Engineer: The target is a BLUF domain-containing protein from Candidatus Methylophosphatis roskildensis: MENDYESTHSIELHCLLYVSSAIRLLSEKEMEHLLSRARARNEEAGVTGILLHREGSFMQYLEGPKDGLAPIYRIIEQDPLHTGIIELINEPVSVREFPTWSMAFGTKDVRAFAYMDRHASPLHPALKPNQSVASPAVCVLNGFWNC

The starting binder is a nanobody, numbered sequentially along its chain: QVQLQESGGGLVQAGGSLRLSCAASGNNAIFISMGWYRQAPGKERELVASIMIPGRTDYADSVKGRFTISRDNAKNTVYLQMNSLKPEDTAVYYCAALAIIRGPKTPRRSLIFQYWGQGTQVTVSS

Here is the predicted structure of the unmutated complex.
């Protein structure tokens, strides 16, 4: 038998964390369209996660089947709305951090706050300060959001 | 093993300038945040400036407008340009880095560690 990471009979949960630079602020209609498409494709692929936007940067965490994540990441890499993608974590995981969210969303950009507030998800528990037991990905997300 | 190599400290007259450098190295490390803290005698170590990938910076109020942090991501090197120095800036300056360390290939697990340099003295004479 192959190892877990190469098994063809295993449903292996995988995660991806990256950071990037936003090129510009999106219009309300553009953001609504982007979020709607991202959530729909994540749902179809069994992918859950969170997208954070702060001070001209995006950080995104995605989790799900490896076969579902790979096509989504390819789309993300080609998205013209951001540049300078830096992959931080890309590895198997044992549990989902965001199991009920096809794409949670949060922003601290004051200029976009009115629009984004209508589309932002409630404060996710992983983003609360002082998480005592947290995965590496949650630690990085927390640092990005709260520091 | 991660190492932080600091340079650029020294003695300078008030109003002068110094540039600190900190080069980070380490196998299987991604340095997601780097920056500078300082500690004057009898005081707690305090943040001076930090930079998080892809470029967000943060500064202590006492140094805004005088100090500039920048980073060469290809070299994992952070710089602190310190202008208009005051005697109150006298301290030991410590480089700090937050890094993701990649674990064994199978199964791969990433770990997060904070690293510190040994410190470099900055002395600003009146």
């Amino acid at each position: 038998m192959e190892n877990d990471y190469e098994s063809t009979h295993s449903i292996e949960l995988h995660c991806l964390l990256y950071v990037s630079s936003a090129i510009r602020l999106l219009s309300e209609k553009e953001m609504e369209h982007l979020l709607s498409r991202a959530r729909a494709r994540n749902e179809e692929a069994g992918v859950t996660g969170i997208l954070l936007h702060r001070e001209g940067s995006f950080m995104q965490y995605l989790e799900g089947p490896k076969d579902g994540l790979a096509p989504i990441y390819r789309i993300i890499e080609q998205d013209p709305l951001h540049t300078g993608i830096i992959e931080l974590i890309n590895e198997p995981v044992s549990v989902r951090e965001f199991p009920t969210w096809s794409m949670a969303f949060g922003t601290k950009d004051v200029r976009a706050f009115a629009y984004m507030d209508r589309h932002a998800s409630p404060l996710h528990p992983a983003l609360k300060p002082n998480q005592s037991v947290a995965s590496p990905a949650v630690c990085v997300l927390n640092g990005f959001w709260n520091c | 093993q991660v190492q932080l190599q600091e340079s650029g400290g020294g003695l300078v007259q008030a109003g002068g300038s110094l540039r600190l450098s900190c080069a980070a190295s380490g196998n299987n490390a991604i340095f997601i945040s780097m920056g500078w803290y300082r500690q004057a005698p009898g005081k707690e170590r305090e943040l001076v400036a930090s930079i998080m990938i892809p470029g967000r910076t943060d500064y202590a109020d006492s140094v805004k407008g005088r100090f500039t942090i920048s980073r060469d991501n290809a070299k994992n090197t952070v710089y602190l340009q310190m202008n208009s120095l005051k005697p109150e800036d006298t301290a030991v300056y410590y480089c700090a880095a937050l890094a993701i360390i990649r674990g064994p290939k199978t199964p791969r697990r990433s770990l997060i560690f904070q690293y510190w340099g040994q410190g470099t003295q900055v002395t600003v004479s009146s």

How does it sit?

Analyst: The binder's Ile30 and Ile32, in CDR1, rest on the target's Leu88 and Val140. In CDR2, Met52 meets helical Phe144, Ile53 and Pro54 cover strand residues around Val19, and Arg56 lies near the target's Arg54. In CDR3, Ile100 bridges strand and helix, Ser110 hydrogen-bonds to Glu91, and Ile112 touches Pro136. All structures and binding effects here are model predictions, so experiments might disagree.

Engineer: The first step changes methionine 52 to phenylalanine and arginine 108 to asparagine. Is that likely to harm binding?

Analyst: No, it is predicted to help, and this becomes the current lead. Phe52 adds the target's Gly143 to its Phe144 contact, plausibly because glycine leaves room for a ring. Asn108, in CDR3, settles against Glu91 and Pro92, which arginine only grazed. The pose also shifts, so neither mutation gets sole credit.

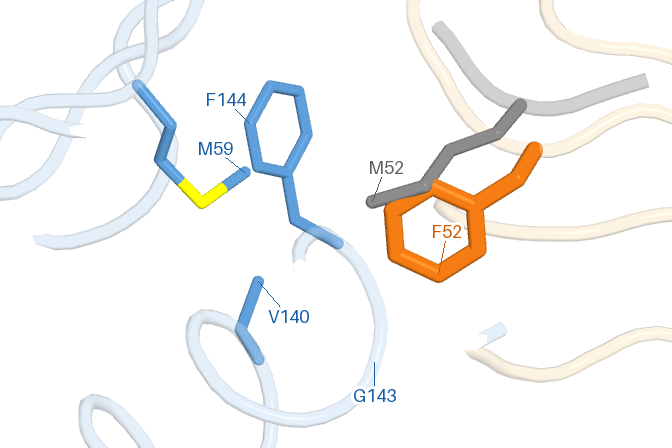
Methionine 52 to phenylalanine near Gly143 and Phe144, with the old side chain gray, the new one orange and target residues blue. Only one of the repeated predictions is pictured each time, with dashes for its possible hydrogen bonds; the description keeps to bonds found in a majority of the models.

Engineer: Could arginine 109 to glutamine, in CDR3, weaken the interaction?

Analyst: Unlikely; predicted binding stays similar, and the lead stands. Both side chains only brush the target's Glu91, so the positive charge seems to contribute little.

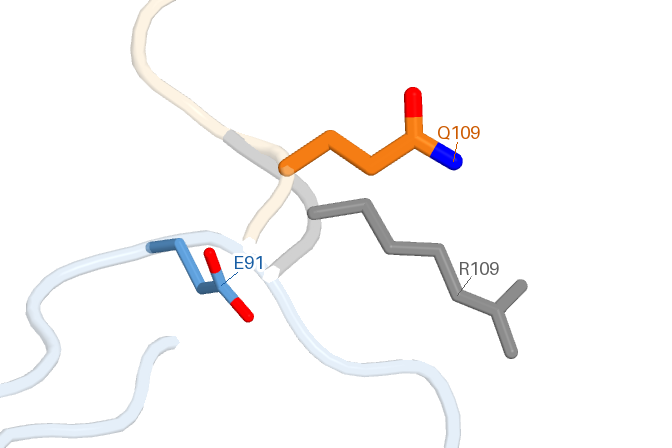
Arginine 109 to glutamine beside the target's Glu91.

Engineer: A variant with isoleucine 32 to leucine and arginine 109 to leucine binds about as well as the current lead. True or false?

Analyst: False; it is predicted to bind far worse and is dropped. Ile32 lay against the target's Val140 and Arg109 skimmed Glu91, but the variant has no reliable pose. Leucine's different branching may fit poorly at 32, though the mutations can't be separated.

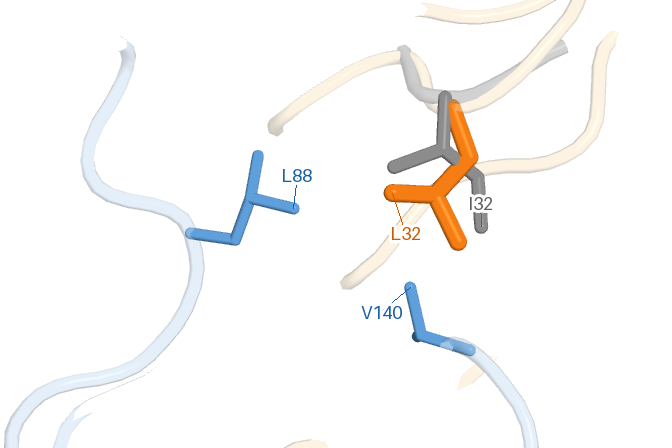
Isoleucine 32 to leucine near Leu88 and Val140, with the variant laid onto the earlier pose.

Engineer: I'm worried about three CDR3 mutations together: arginine 102 to serine, asparagine 108 to methionine and arginine 109 to lysine. Should I be?

Analyst: Yes, predicted binding falls sharply, so the lead stays. Arg102 lightly touched the target's strand from Leu88 to Glu91, whereas serine makes no lasting contact. Met108 only grazes Pro92, giving up asparagine's closer fit, and Lys109 remains peripheral. The loop may lose support in several places at once.

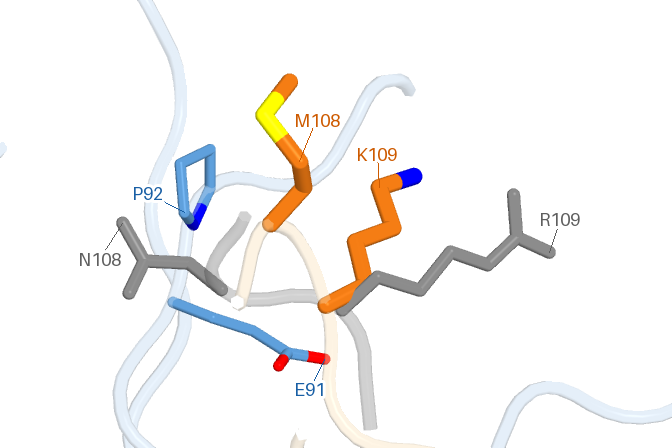
Asparagine 108 to methionine and arginine 109 to lysine beside Glu91 and Pro92.

Engineer: Would isoleucine 100 to phenylalanine tighten or loosen the grip?

Analyst: Loosen it greatly, by prediction, and it is set aside. Ile100 nestles among the target's Leu88, Ile89 and Val140, while the variant cannot be placed with confidence. A rigid ring is probably too bulky between strand and helix.

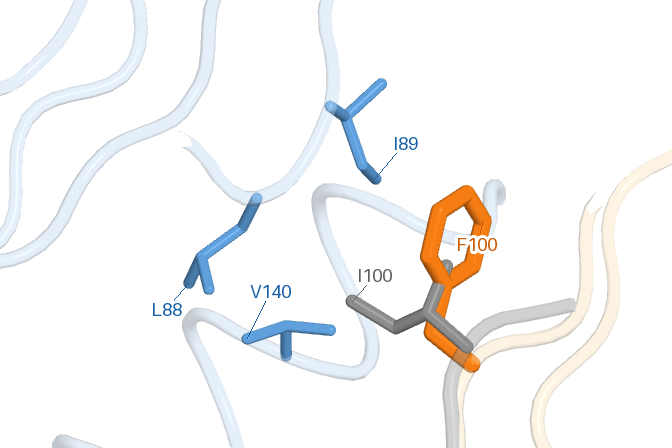
Isoleucine 100 to phenylalanine among Leu88, Ile89 and Val140, with the variant laid onto the earlier pose.

Engineer: Does isoleucine 53 to leucine weaken or strengthen the association?

Analyst: It strengthens the modelled association and is carried forward. This CDR2 residue keeps the target's Ile86 but loses Val19, so its own contacts don't explain the gain. Elsewhere, the binder's Ile32 reaches Leu88, Pro107 meets Val93, and Asn108 forms a backbone hydrogen bond with Pro92. Leucine may let the loops seat better.

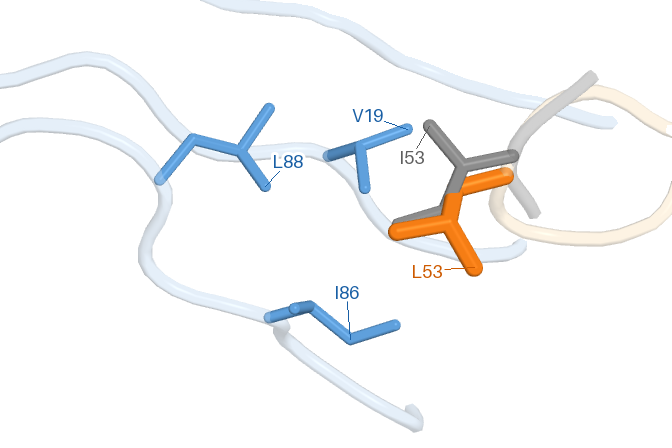
Isoleucine 53 to leucine near Val19, Ile86 and Leu88.

Engineer: Are isoleucine 32 to valine, arginine 56 to isoleucine and asparagine 108 to glycine likely to be harmful together?

Analyst: No, they are predicted to be beneficial, and all three enter the current lead. Ile56 gives up arginine's hydrogen bonds to the target backbone at Phe144 and Cys147, but removes a positive charge beside Arg54 and lies against Arg54, Ser57 and Phe144. The binder's Phe52 gains Val140 and Cys147, and its Asp58 also reaches Cys147. Meanwhile Val32 keeps Leu88 but loses Val140, and Gly108 loses hydrogen bonds to Pro92 and Ser94. Relieved repulsion and closer CDR2 packing may outweigh those losses, but no mutation is isolated.

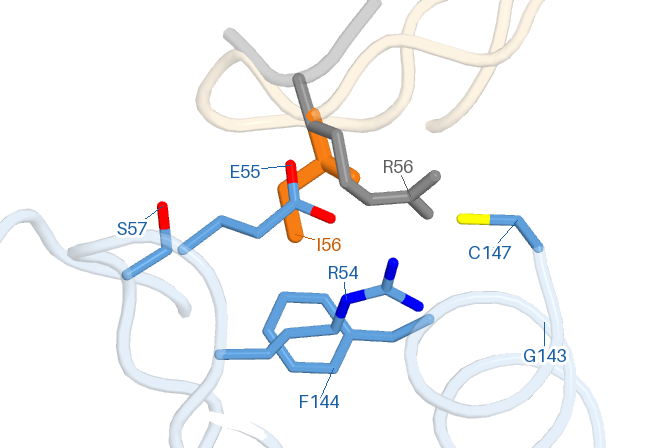
Arginine 56 to isoleucine near the target's Arg54, Glu55, Ser57 and Phe144.

Engineer: Could isoleucine 56 to phenylalanine, with arginine 109 to methionine, weaken the interaction?

Analyst: Yes, it likely does, and neither is kept. Phe56 retains the target's Arg54 but trades Ser57 and Phe144 for Glu55 and Cys147, while the binder's Phe52 and Asp58 lose Cys147. Met109 still just brushes Glu91, so I suspect the ring displaces its neighbors.

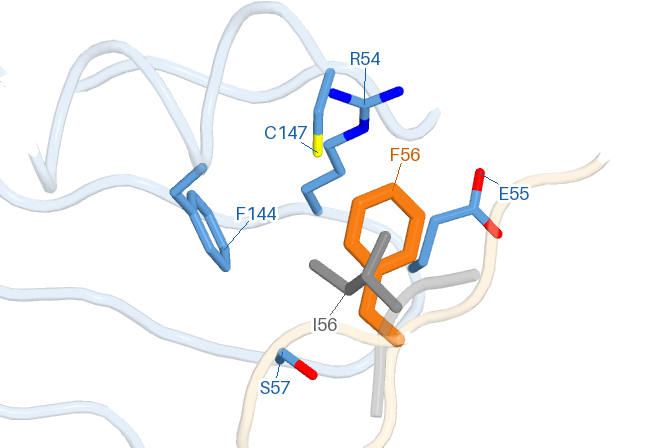
Isoleucine 56 to phenylalanine near Arg54, Glu55, Phe144 and Cys147.

Engineer: Proline 54 to serine leaves binding about equal. True or false?

Analyst: False; the variant is expected to bind worse, so proline stays. Serine hydrogen-bonds to the target's Ser57 but gives up proline's packing there and on Val19. The binder's Phe52 also loses Val140, Gly143 and Cys147, although it gains Met59. Proline's rigid ring may both fill this spot and shape CDR2.

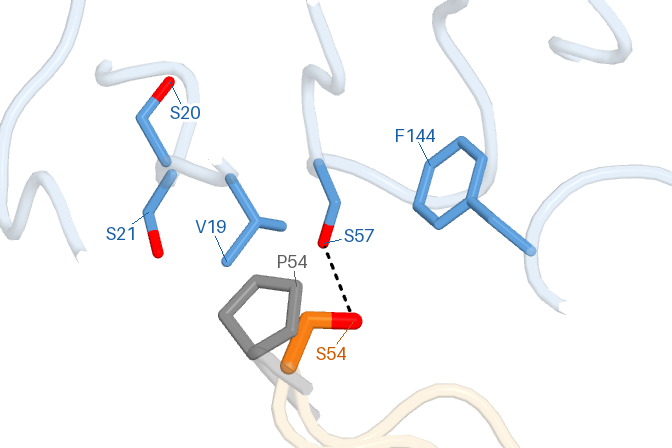
Proline 54 to serine near Val19 and Ser57.

Engineer: Should I worry that phenylalanine 52 to methionine, with isoleucine 56 to proline, might wreck binding?

Analyst: Binding is predicted to worsen, so the lead holds. Met52 keeps the target's Val140, Gly143 and Phe144 but misses Cys147. Pro56 touches the same residues as isoleucine, though it may constrain the backbone unfavorably. This step alone can't apportion the loss.

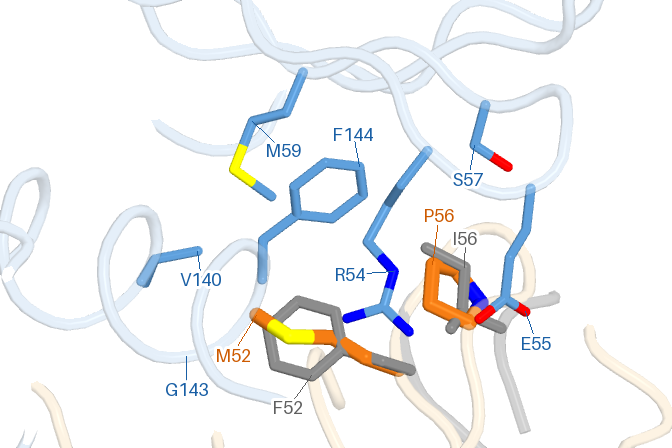
Phenylalanine 52 to methionine and isoleucine 56 to proline near Arg54, Ser57, Val140 and Phe144.

Engineer: Would proline 54 to alanine tighten or loosen the grip?

Analyst: Loosen it, in the model, and proline stays again. Alanine hardly reaches the target's Val19 and Ser57, and the binder's Phe52 loses Val140. Since both a polar and a nonpolar replacement fall short, the ring's shape or rigidity probably matters.

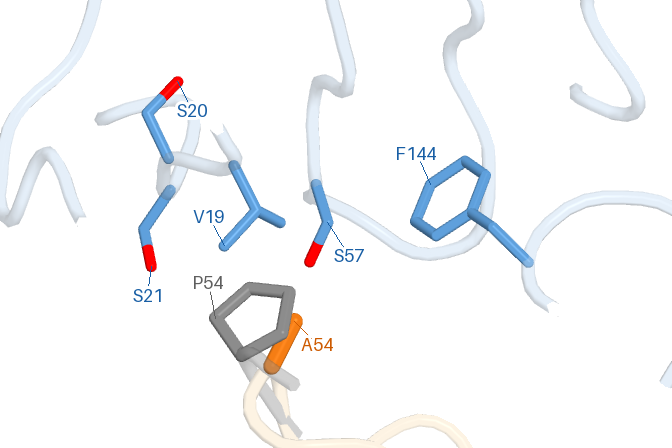
Proline 54 to alanine near Val19 and Ser57.

Engineer: Does arginine 102 to lysine, with serine 110 to glycine, weaken or strengthen the association?

Analyst: It weakens the predicted association and isn't adopted. Lys102 replaces light contacts along the strand with a hydrogen bond to the target's Leu88 backbone. Gly110 keeps the backbone bond to Glu91 but lacks serine's hydroxyl for the other one. That loss is a plausible cause, though lysine may contribute.

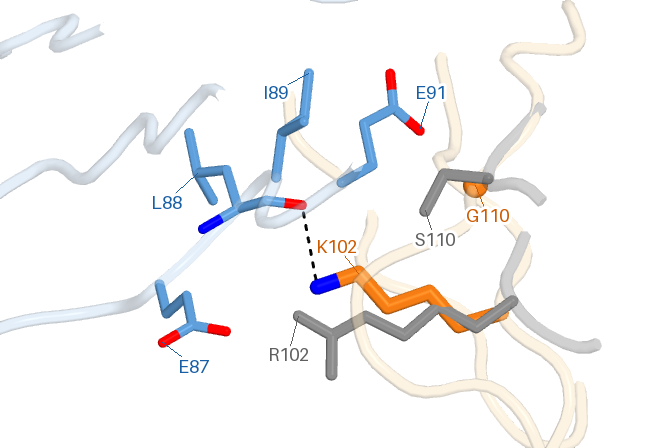
Arginine 102 to lysine and serine 110 to glycine near Leu88 and Glu91, with the old binder laid onto the new pose.

Engineer: Is proline 107 to isoleucine, in CDR3, likely to be harmful?

Analyst: No, it is predicted to be neutral, and the lead is unchanged. Either residue only skims the target's Pro92, so a larger nonpolar side chain apparently finds little to hold.

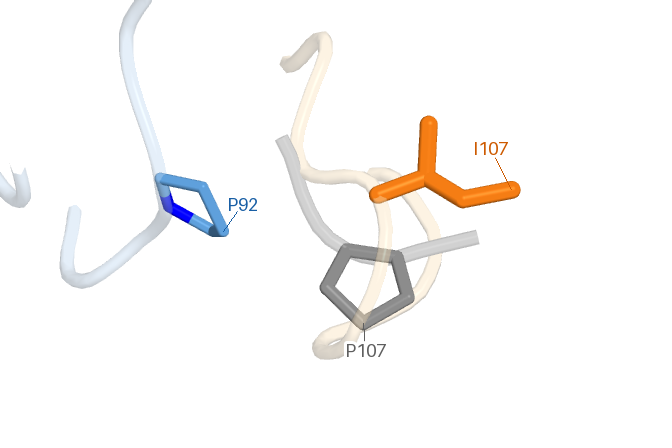
Proline 107 to isoleucine beside Pro92.

Engineer: Could phenylalanine 52 to methionine, with isoleucine 112 to leucine, weaken the interaction?

Analyst: Unlikely; computed binding stays similar, and the lead remains. Met52 again misses the target's Cys147 while still covering the helix, and Leu112 moves from Pro136 to Val140. Unless leucine compensates, methionine is tolerable at 52, which points toward Pro56 as the earlier problem.

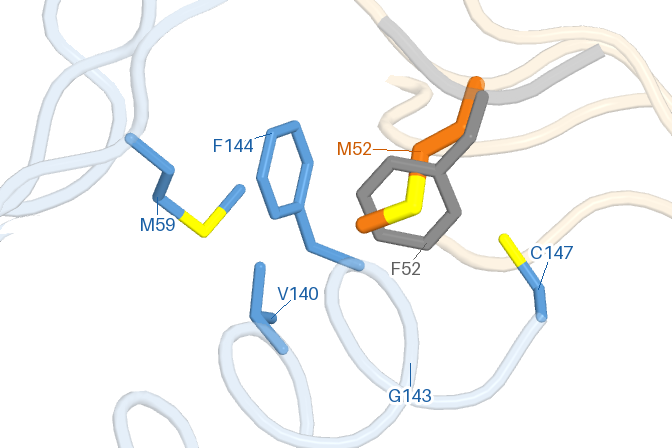
Phenylalanine 52 to methionine near Val140, Gly143, Phe144 and Cys147.

Engineer: With leucine 53 to methionine and serine 110 to alanine, binding is about equal. True or false?

Analyst: False; predicted binding is worse, and neither is kept. Met53 still meets the target's Ile86. Ala110 gains packing against Ile89 and Pro136 but loses the side-chain bond to Glu91, and the binder's Phe52 loses Val140. This again suggests the hydroxyl matters, although both serine replacements come with another mutation.

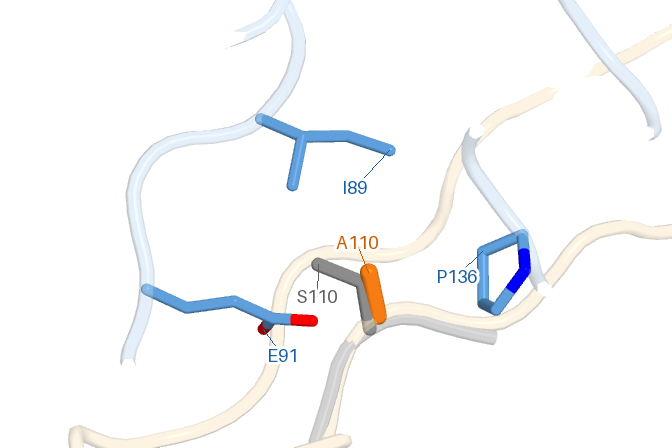
Serine 110 to alanine near Ile89, Glu91 and Pro136.

Engineer: Which design comes out best overall?

Analyst: The lead from step seven, which differs from the start by Val32, Phe52, Leu53, Ile56 and Gly108. It is predicted to bind far better, with a confidently modelled interface: QVQLQESGGGLVQAGGSLRLSCAASGNNAIFVSMGWYRQAPGKERELVASIFLPGITDYADSVKGRFTISRDNAKNTVYLQMNSLKPEDTAVYYCAALAIIRGPKTPGRSLIFQYWGQGTQVTVSS

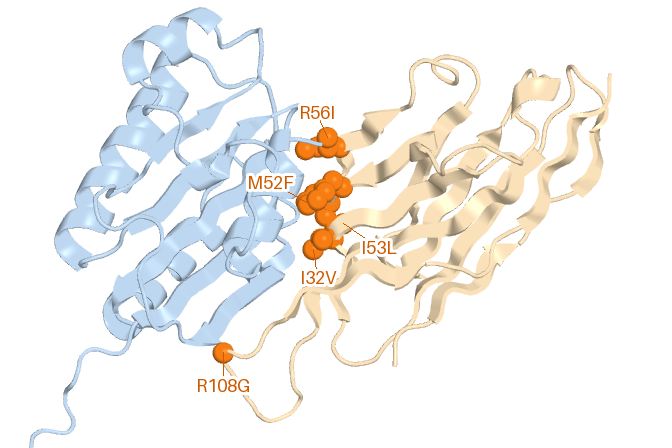
The final complex, with the target pale blue, the binder pale orange and side chains that differ from the start as orange spheres.

Engineer: So what does this target want from a binder?

Analyst: The predictions favor well-fitted nonpolar side chains across its strands and helix. That means binder Ile30 and Val32 on Leu88, Leu53 on Ile86, Pro54 on Val19 and Ser57, and Ile100 between Leu88, Ile89 and Val140. Along the helix, they favor phenylalanine or possibly methionine at 52, and isoleucine or possibly leucine at 112. Position 56 seems to suit a compact, uncharged side chain beside the target's Arg54, while Ser110 supplies hydrogen bonds to Glu91. Binder positions 107 and 109 each accept a substitution with little effect.

The predictions most clearly disfavor phenylalanine at 100 and serine or alanine at 54. With less certainty, because these mutations come in combinations, avoid leucine at 32, phenylalanine or proline at 56, replacing Arg102, and removing the hydroxyl at 110.